The target is a DUF302 domain-containing protein from Pseudomonadota.

Target sequence: MILKVTRLLPVFFSISMLVSCSEESRGFHEYESNKTLQEVMEDAEFAITEKNFRITGYLHIGKSIRDRGNTGFPSYEMILFCNLSYAQEMLTIDPSFVNYCPQRISVREQDQKIIIGTALLPEQTGNRKMDDFAAKINTILRDIVKYAAEEDLFLLDRDHEI

Starting binder: NREELSEEDRALLREAAKIVIRLLRARGIDTLEYYDQLYDVLNNPGKRDEYIDAIRDAFERYGDEDEEDDEDFFDDLRDFFRRNR

Co-folded model of the target and the binder:
Amino acid sequence: MILKVTRLLPVFFSISMLVSCSEESRGFHEYESNKTLQEVMEDAEFAITEKNFRITGYLHIGKSIRDRGNTGFPSYEMILFCNLSYAQEMLTIDPSFVNYCPQRISVREQDQKIIIGTALLPEQTGNRKMDDFAAKINTILRDIVKYAAEEDLFLLDRDHEI
Amino acid sequence: NREELSEEDRALLREAAKIVIRLLRARGIDTLEYYDQLYDVLNNPGKRDEYIDAIRDAFERYGDEDEEDDEDFFDDLRDFFRRNR
């Protein structure tokens, strides 16, 4: 039992890689989670904040659709966040990038799983400064998505060497 | 811009956030204000270190699984934010 943690990690990693590759061709980065929607949301909110973004709002898209009458519609949550220093840097390089503001992370119910995702900034813009900036931000966004999606299996492991 | 947190400090911050958010939700209080305050604290190195120390001290005082300890834990952290806002 205790030595089985590594089998769970490879399976989870493989599923995530397949989903991530498909979604990245459309500019999306997504991760599947076995945690509840509330747990993924809370871990996303913490990671957004700890990675130096201020949460600016939420869109409760699924609830709004249900309130209109489609009471079975699944949950779709959107977290809006920004860092004004990052925004200043980005808009100084290319003002048209305001169309990517604010940063957004989604969490949704799909097929009895929770999916967390984000839209990545383009990294092949023809402007090297923008590409380098986008790569930096996208690394942070990927880290947030992965952090929020993953179960904390190592804290639950009872076979610690110490 | 700001100094990266150790894994231990990050874990302390995460566990404290979980307790605070649970109690805010139980009381029907908007959690966005907490994340807004946390953002400000993490962007002030002196206050960040003070907050992490306050968390560590609170875990030492109350650090068992008792739910009444969670409320005392929450009160200590709320008092920190009142003093530092």
């Amino acid at each position: 039992m205790i030595l089985k943690v590594t089998r769970l990690l490879p399976v989870f990693f493989s599923i995530s890689m397949l989903v991530s590759c498909s979604e990245e061709s459309r500019g999306f980065h997504e991760y599947e989670s076995n945690k509840t929607l509330q747990e993924v949301m809370e871990d996303a909110e913490f990671a957004i904040t700890e990675k130096n973004f201020r949460i600016t709002g939420y869109l409760h898209i699924g609830k709004s659709i249900r309130d209109r009458g489609n009471t079975g519609f699944p949950s779709y949550e959107m977290i809006l966040f920004c860092n004004l220093s990052y925004a200043q840097e980005m808009l100084t390089i290319d003002p048209s990038f305001v169309n990517y503001c604010p940063q957004r992370i989604s969490v949704r119910e799909q097929d009895q799983k929770i999916i967390i995702g984000t839209a990545l900034l383009p990294e092949q813009t023809g402007n090297r400064k923008m590409d380098d900036f986008a790569a930096k931000i996208n690394t942070i966004l990927r880290d947030i998505v992965k952090y929020a999606a993953e179960e904390d299996l190592f804290l639950l492991d009872r076979d610690h060497e110490i | 811009n700001r100094e990266e947190l150790s894994e231990e400090d990050r874990a302390l911050l995460r566990e404290a956030a979980k307790i605070v958010i649970r109690l805010l939700r139980a009381r029907g209080i908007d959690t966005l204000e907490y994340y807004d305050q946390l953002y400000d604290v993490l962007n002030n190195p002196g206050k960040r270190d003070e907050y992490i120390d306050a968390i560590r001290d609170a875990f030492e005082r109350y650090g068992d699984e008792d739910e009444e300890d969670d409320e005392d834990f929450f009160d200590d952290l709320r008092d920190f934010f009142r003093r530092n806002r």

Every structure and binding change described here is a computational prediction, and none comes from an experiment.

What does Y35L do in the binder's second helix? The mutant comes out far behind in the prediction. The tyrosine rests against the target's E45 and I55 and hydrogen-bonds to E45, whereas leucine reaches only I55. A smaller, branched side chain probably cannot cover the same surface as a flat ring.

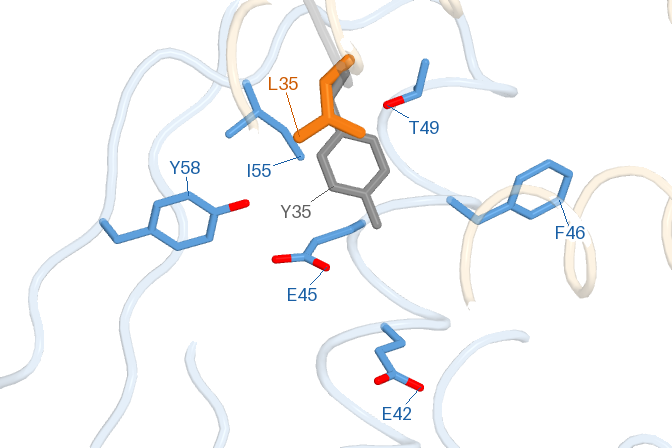
Y35L near the target's E45 and I55, with the old side chain in gray, the new one in orange and target residues in blue. In every panel, a dashed line is a polar contact in that particular model; a bond that most other predictions lack is treated as absent in the text.

How do R25Q and Y39K fare together? They also fall far behind. In the parent sequence, R25 on the first helix forms a salt bridge with the target's E42, and Y39 on the second lies across the target's N52, F53 and R54. Lysine might be repelled by R54, but the mutant has no reliable predicted placement, and either change could be responsible.

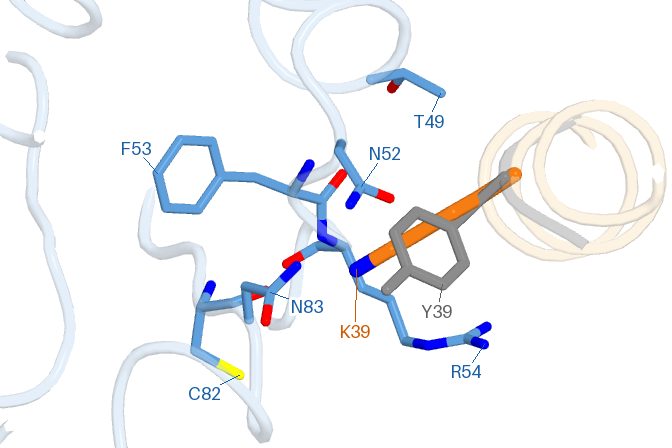
Y39K laid onto the parent's pose, near the target's N52, F53 and R54.

What about R25E with Y35F? The prediction puts this pair well behind. R25E puts a negative charge where arginine paired with the target's acidic E42, and Y35F removes the hydroxyl that bonded to the target's E45. The binding position is again uncertain, and the two effects cannot be separated.

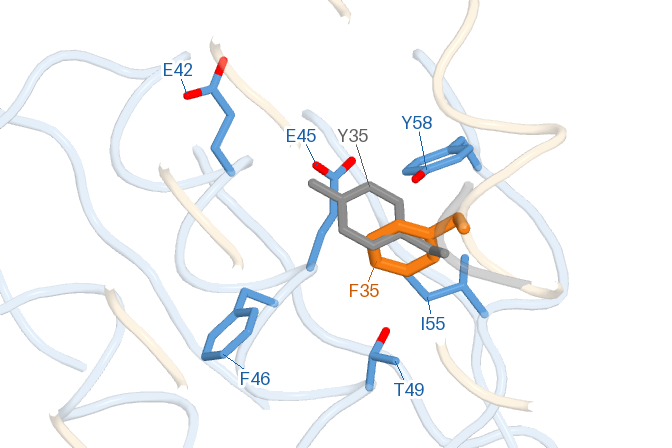
Y35F laid onto the parent's pose, near the target's E45 and I55.

Where do R2N and I21L leave the binder? Far behind the parent sequence. R2, in the opening loop, hydrogen-bonds to the target's N52 and the backbone of its E50, while I21 on the first helix leans on the target's E42. Neither replacement keeps a stable contact, so both may contribute.

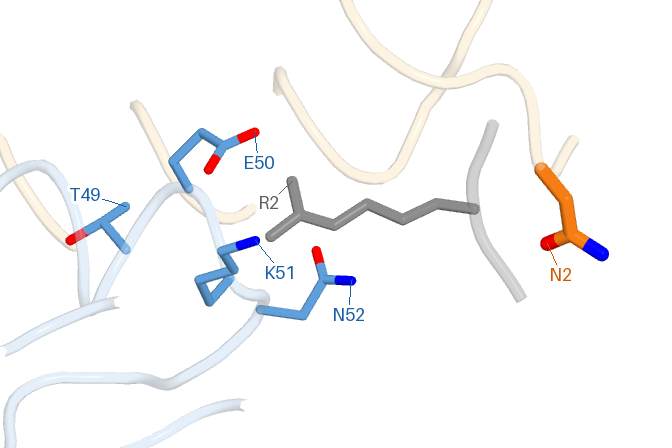
R2N beside the target's E50 and N52.

Does L38M, in the second helix, make a difference? The mutant comes out about level, and the leucine stays. Both side chains sit against the target's F46 and T49, which suggests that either hydrophobic residue can fill this space.

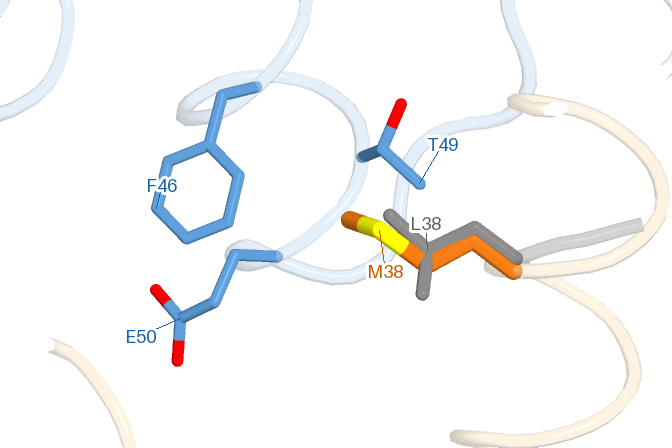
L38M beside the target's F46 and T49.

What happens with R10Q in the first helix? It comes out behind in the prediction. The arginine touches the target's F46, E50 and Y147, forming a salt bridge with E50. Glutamine still meets F46 and E50, but loses Y147 and offers E50 only a neutral hydrogen bond. That appears to cost more than is gained by removing a positive charge near the target's K51.

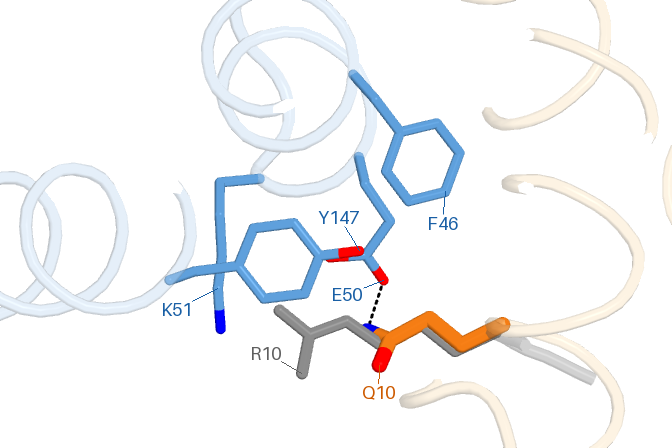
R10Q among the target's F46, E50, K51 and Y147.

How does R2V compare? This mutant trails the parent sequence too. Valine makes no lasting contact with the target, so the hydrogen bonds to its E50 backbone and N52 disappear. The loop position seems to need arginine's reach and hydrogen-bond donors.

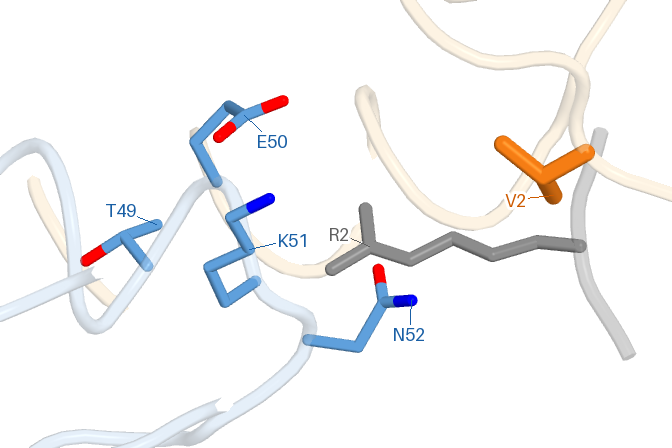
R2V near the target's E50 and N52.

What comes of T31P and L32I, where a loop enters the second helix? The pair comes out ahead in the prediction and becomes the parent sequence. T31 has no stable target contact and L32 touches the target's I55, whereas P31 and I32 both settle against the target's Y58. On the first helix, K18 and R22 now meet the target's E42, and K18 forms a salt bridge with its D43. Proline may stiffen the loop while presenting a nonpolar face to Y58, though neither change can take the credit alone.

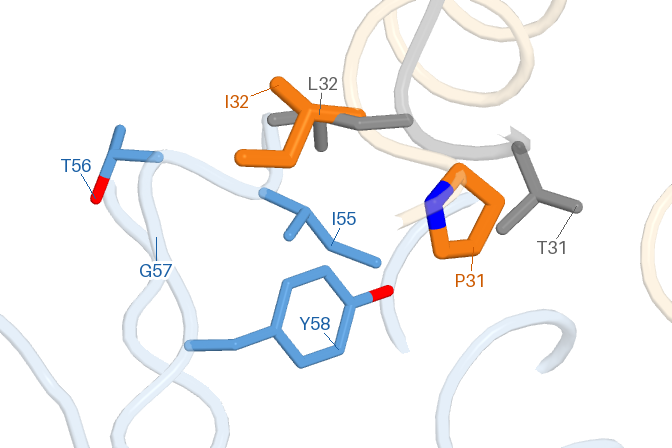
T31P and L32I beside the target's I55 and Y58.

Next door in the loop, what is the effect of D30N? The mutant lands behind the new parent sequence. Aspartate lies against the target's Y58 and hydrogen-bonds to its H60, but asparagine only grazes Y58. The two are similar in size, so the charged carboxylate is probably the better partner for the histidine.

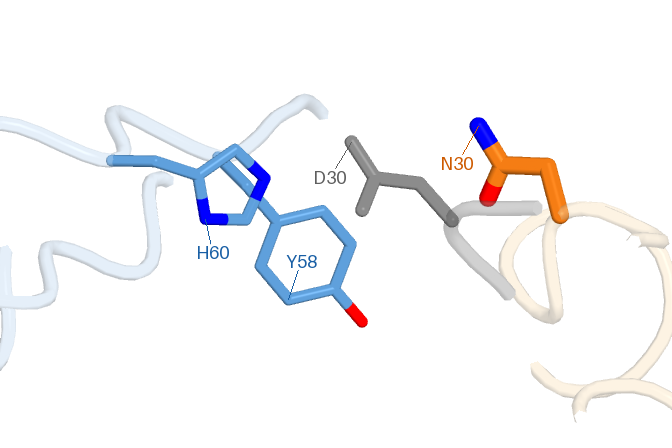
D30N near the target's Y58 and H60.

How does the first helix respond to K18E? The prediction drops it far behind. Lysine touches the target's E42 and pairs with its D43, while glutamate holds no contact. The binder also shifts, and its R2 loses its hydrogen bonds to the target. Repulsion from the acidic patch is a likely cause.

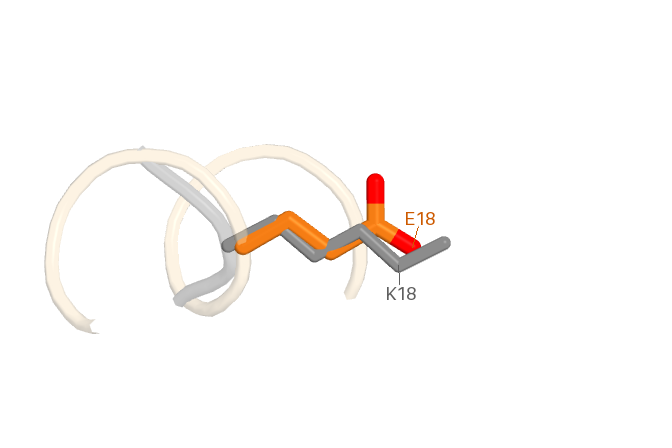
K18E with the old binder laid onto the new pose, where no target residue is close enough to be drawn.

What if R22H is combined with I32L? The mutant comes out behind. On the first helix, histidine turns R22's salt bridge with the target's E42 into a hydrogen bond. Leucine keeps the contact with the target's Y58 and adds its I55 and T56, so broader packing does not ensure a better prediction. The lost charge may matter, but this pair cannot establish that.

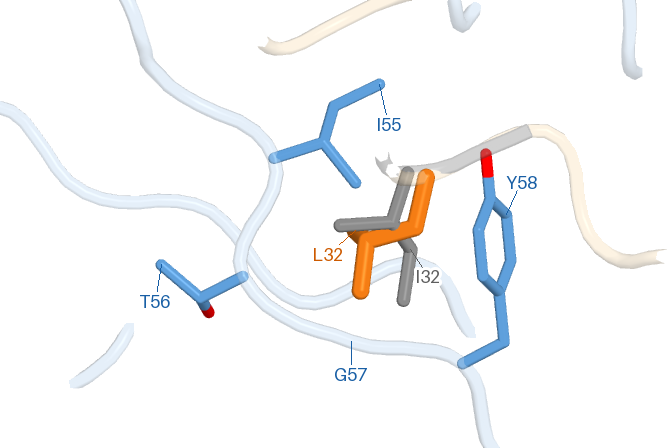
I32L beside the target's I55, T56 and Y58.

And R22N by itself? It too finishes behind the parent sequence. Asparagine no longer holds the target's E42, and the binder's K18 loses its contacts with the target's E42 and D43 as well. A long, positive side chain at 22 seems to help seat this helix on the acidic surface.

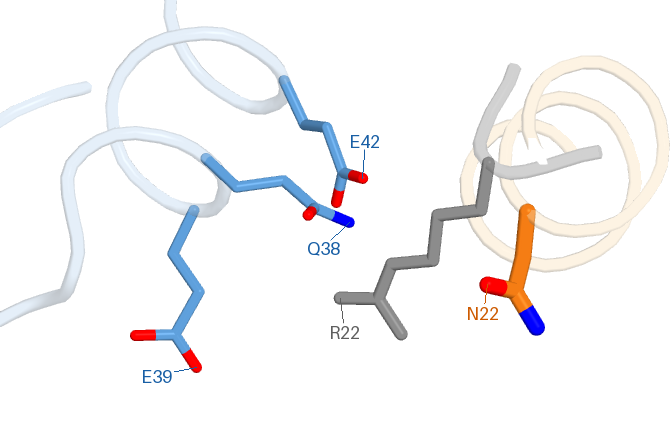
R22N near the target's Q38, E39 and E42.

What do K18R and Y35R do together? They come out far behind, with the binder in a different pose. R18 forms salt bridges with the target's E42 and D43. R35, however, leaves the tyrosine's site on the target's E45 and I55 for its D152, F154 and L155. Losing the ring may unseat the second helix, although K18R could also play a part.

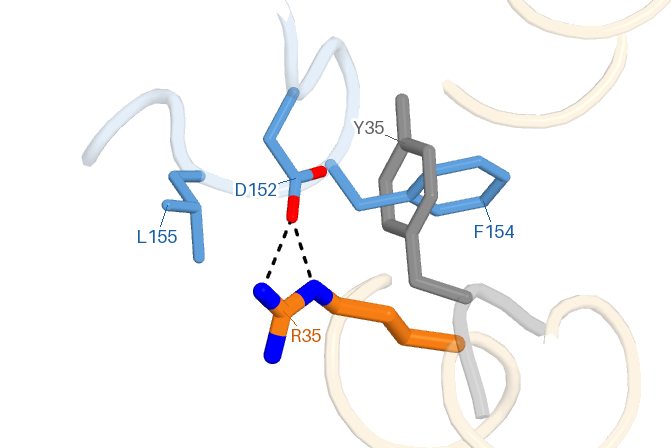
Y35R with the old binder laid onto the new pose, near the target's D152, F154 and L155.

How about R2Y with Y35I? The prediction leaves this mutant a long way behind. Y2 retains none of arginine's hydrogen bonds to the target, and I35 touches the target's E45, F46 and T49 but lets go of its I55. The binder shifts, pulling its R10 and R14 off the target's F46. Either change, or both, could drive this.

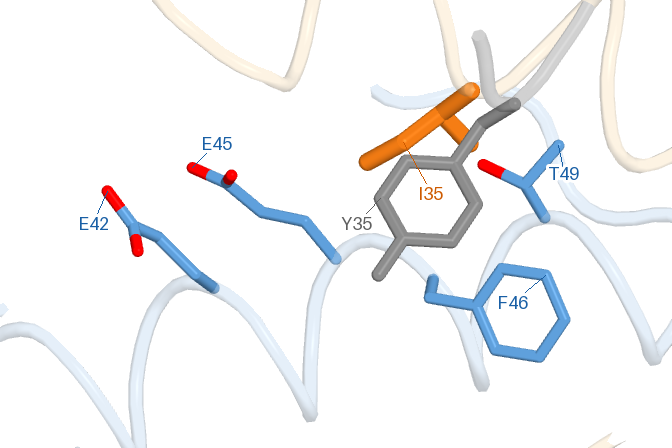
Y35I with the old binder laid onto the new pose, near the target's E45, F46 and T49.

What does Y35F do alone? It comes out ahead in the prediction and is kept. Phenylalanine gives up the hydrogen bond to the target's E45 but stays against E45 and I55 and adds contact with the target's T49. The ring thus appears to matter more than the hydroxyl. This also points to R25E as the likelier problem in the earlier pairing, although the parent sequence has since changed.

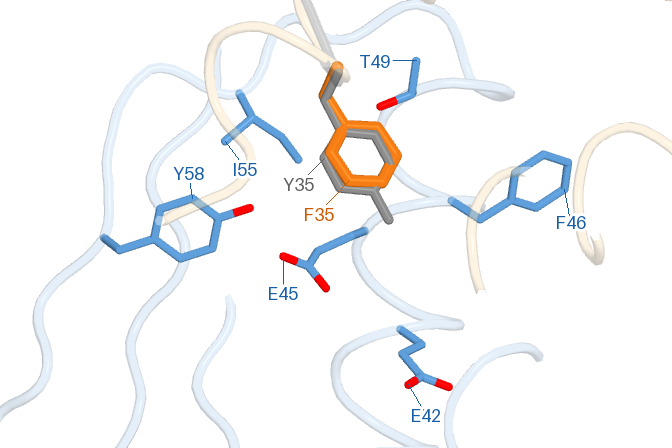
Y35F beside the target's E45, T49 and I55.

The best design overall carries T31P, L32I and Y35F. It has a confidently modelled interface and comes out far ahead of the starting binder in the prediction.

Final binder: NREELSEEDRALLREAAKIVIRLLRARGIDPIEYFDQLYDVLNNPGKRDEYIDAIRDAFERYGDEDEEDDEDFFDDLRDFFRRNR

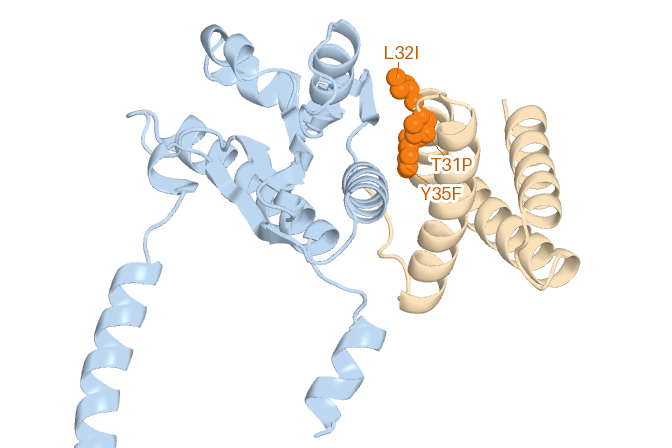
The final complex, with the target in pale blue, the binder in pale orange and the side chains that differ from the start as orange spheres.

For this target, the predictions favor long, positive side chains along the binder's first helix: R10 by the target's E50, K18 by its D43 and R22 by its E42. The binder's R14 and R25 also form salt bridges, though neither is tested alone. Neutral replacements at 10 and 22 lower predicted binding, and a negative charge at 18 lowers it sharply. Position 2 does best as arginine, reaching the target's N52 and nearby backbone.

Further along the binder, the predictions favor aspartate at 30 for the target's H60, and proline and isoleucine together at 31 and 32 for its Y58. Position 38 accepts leucine or methionine, while Y39 and its acidic neighbors D36 and D40 meet the target's R54 in the model. Position 35 does best with an aromatic ring, preferably phenylalanine, across the target's E45, T49 and I55. Every mutant with a branched or charged side chain there falls far behind in the prediction.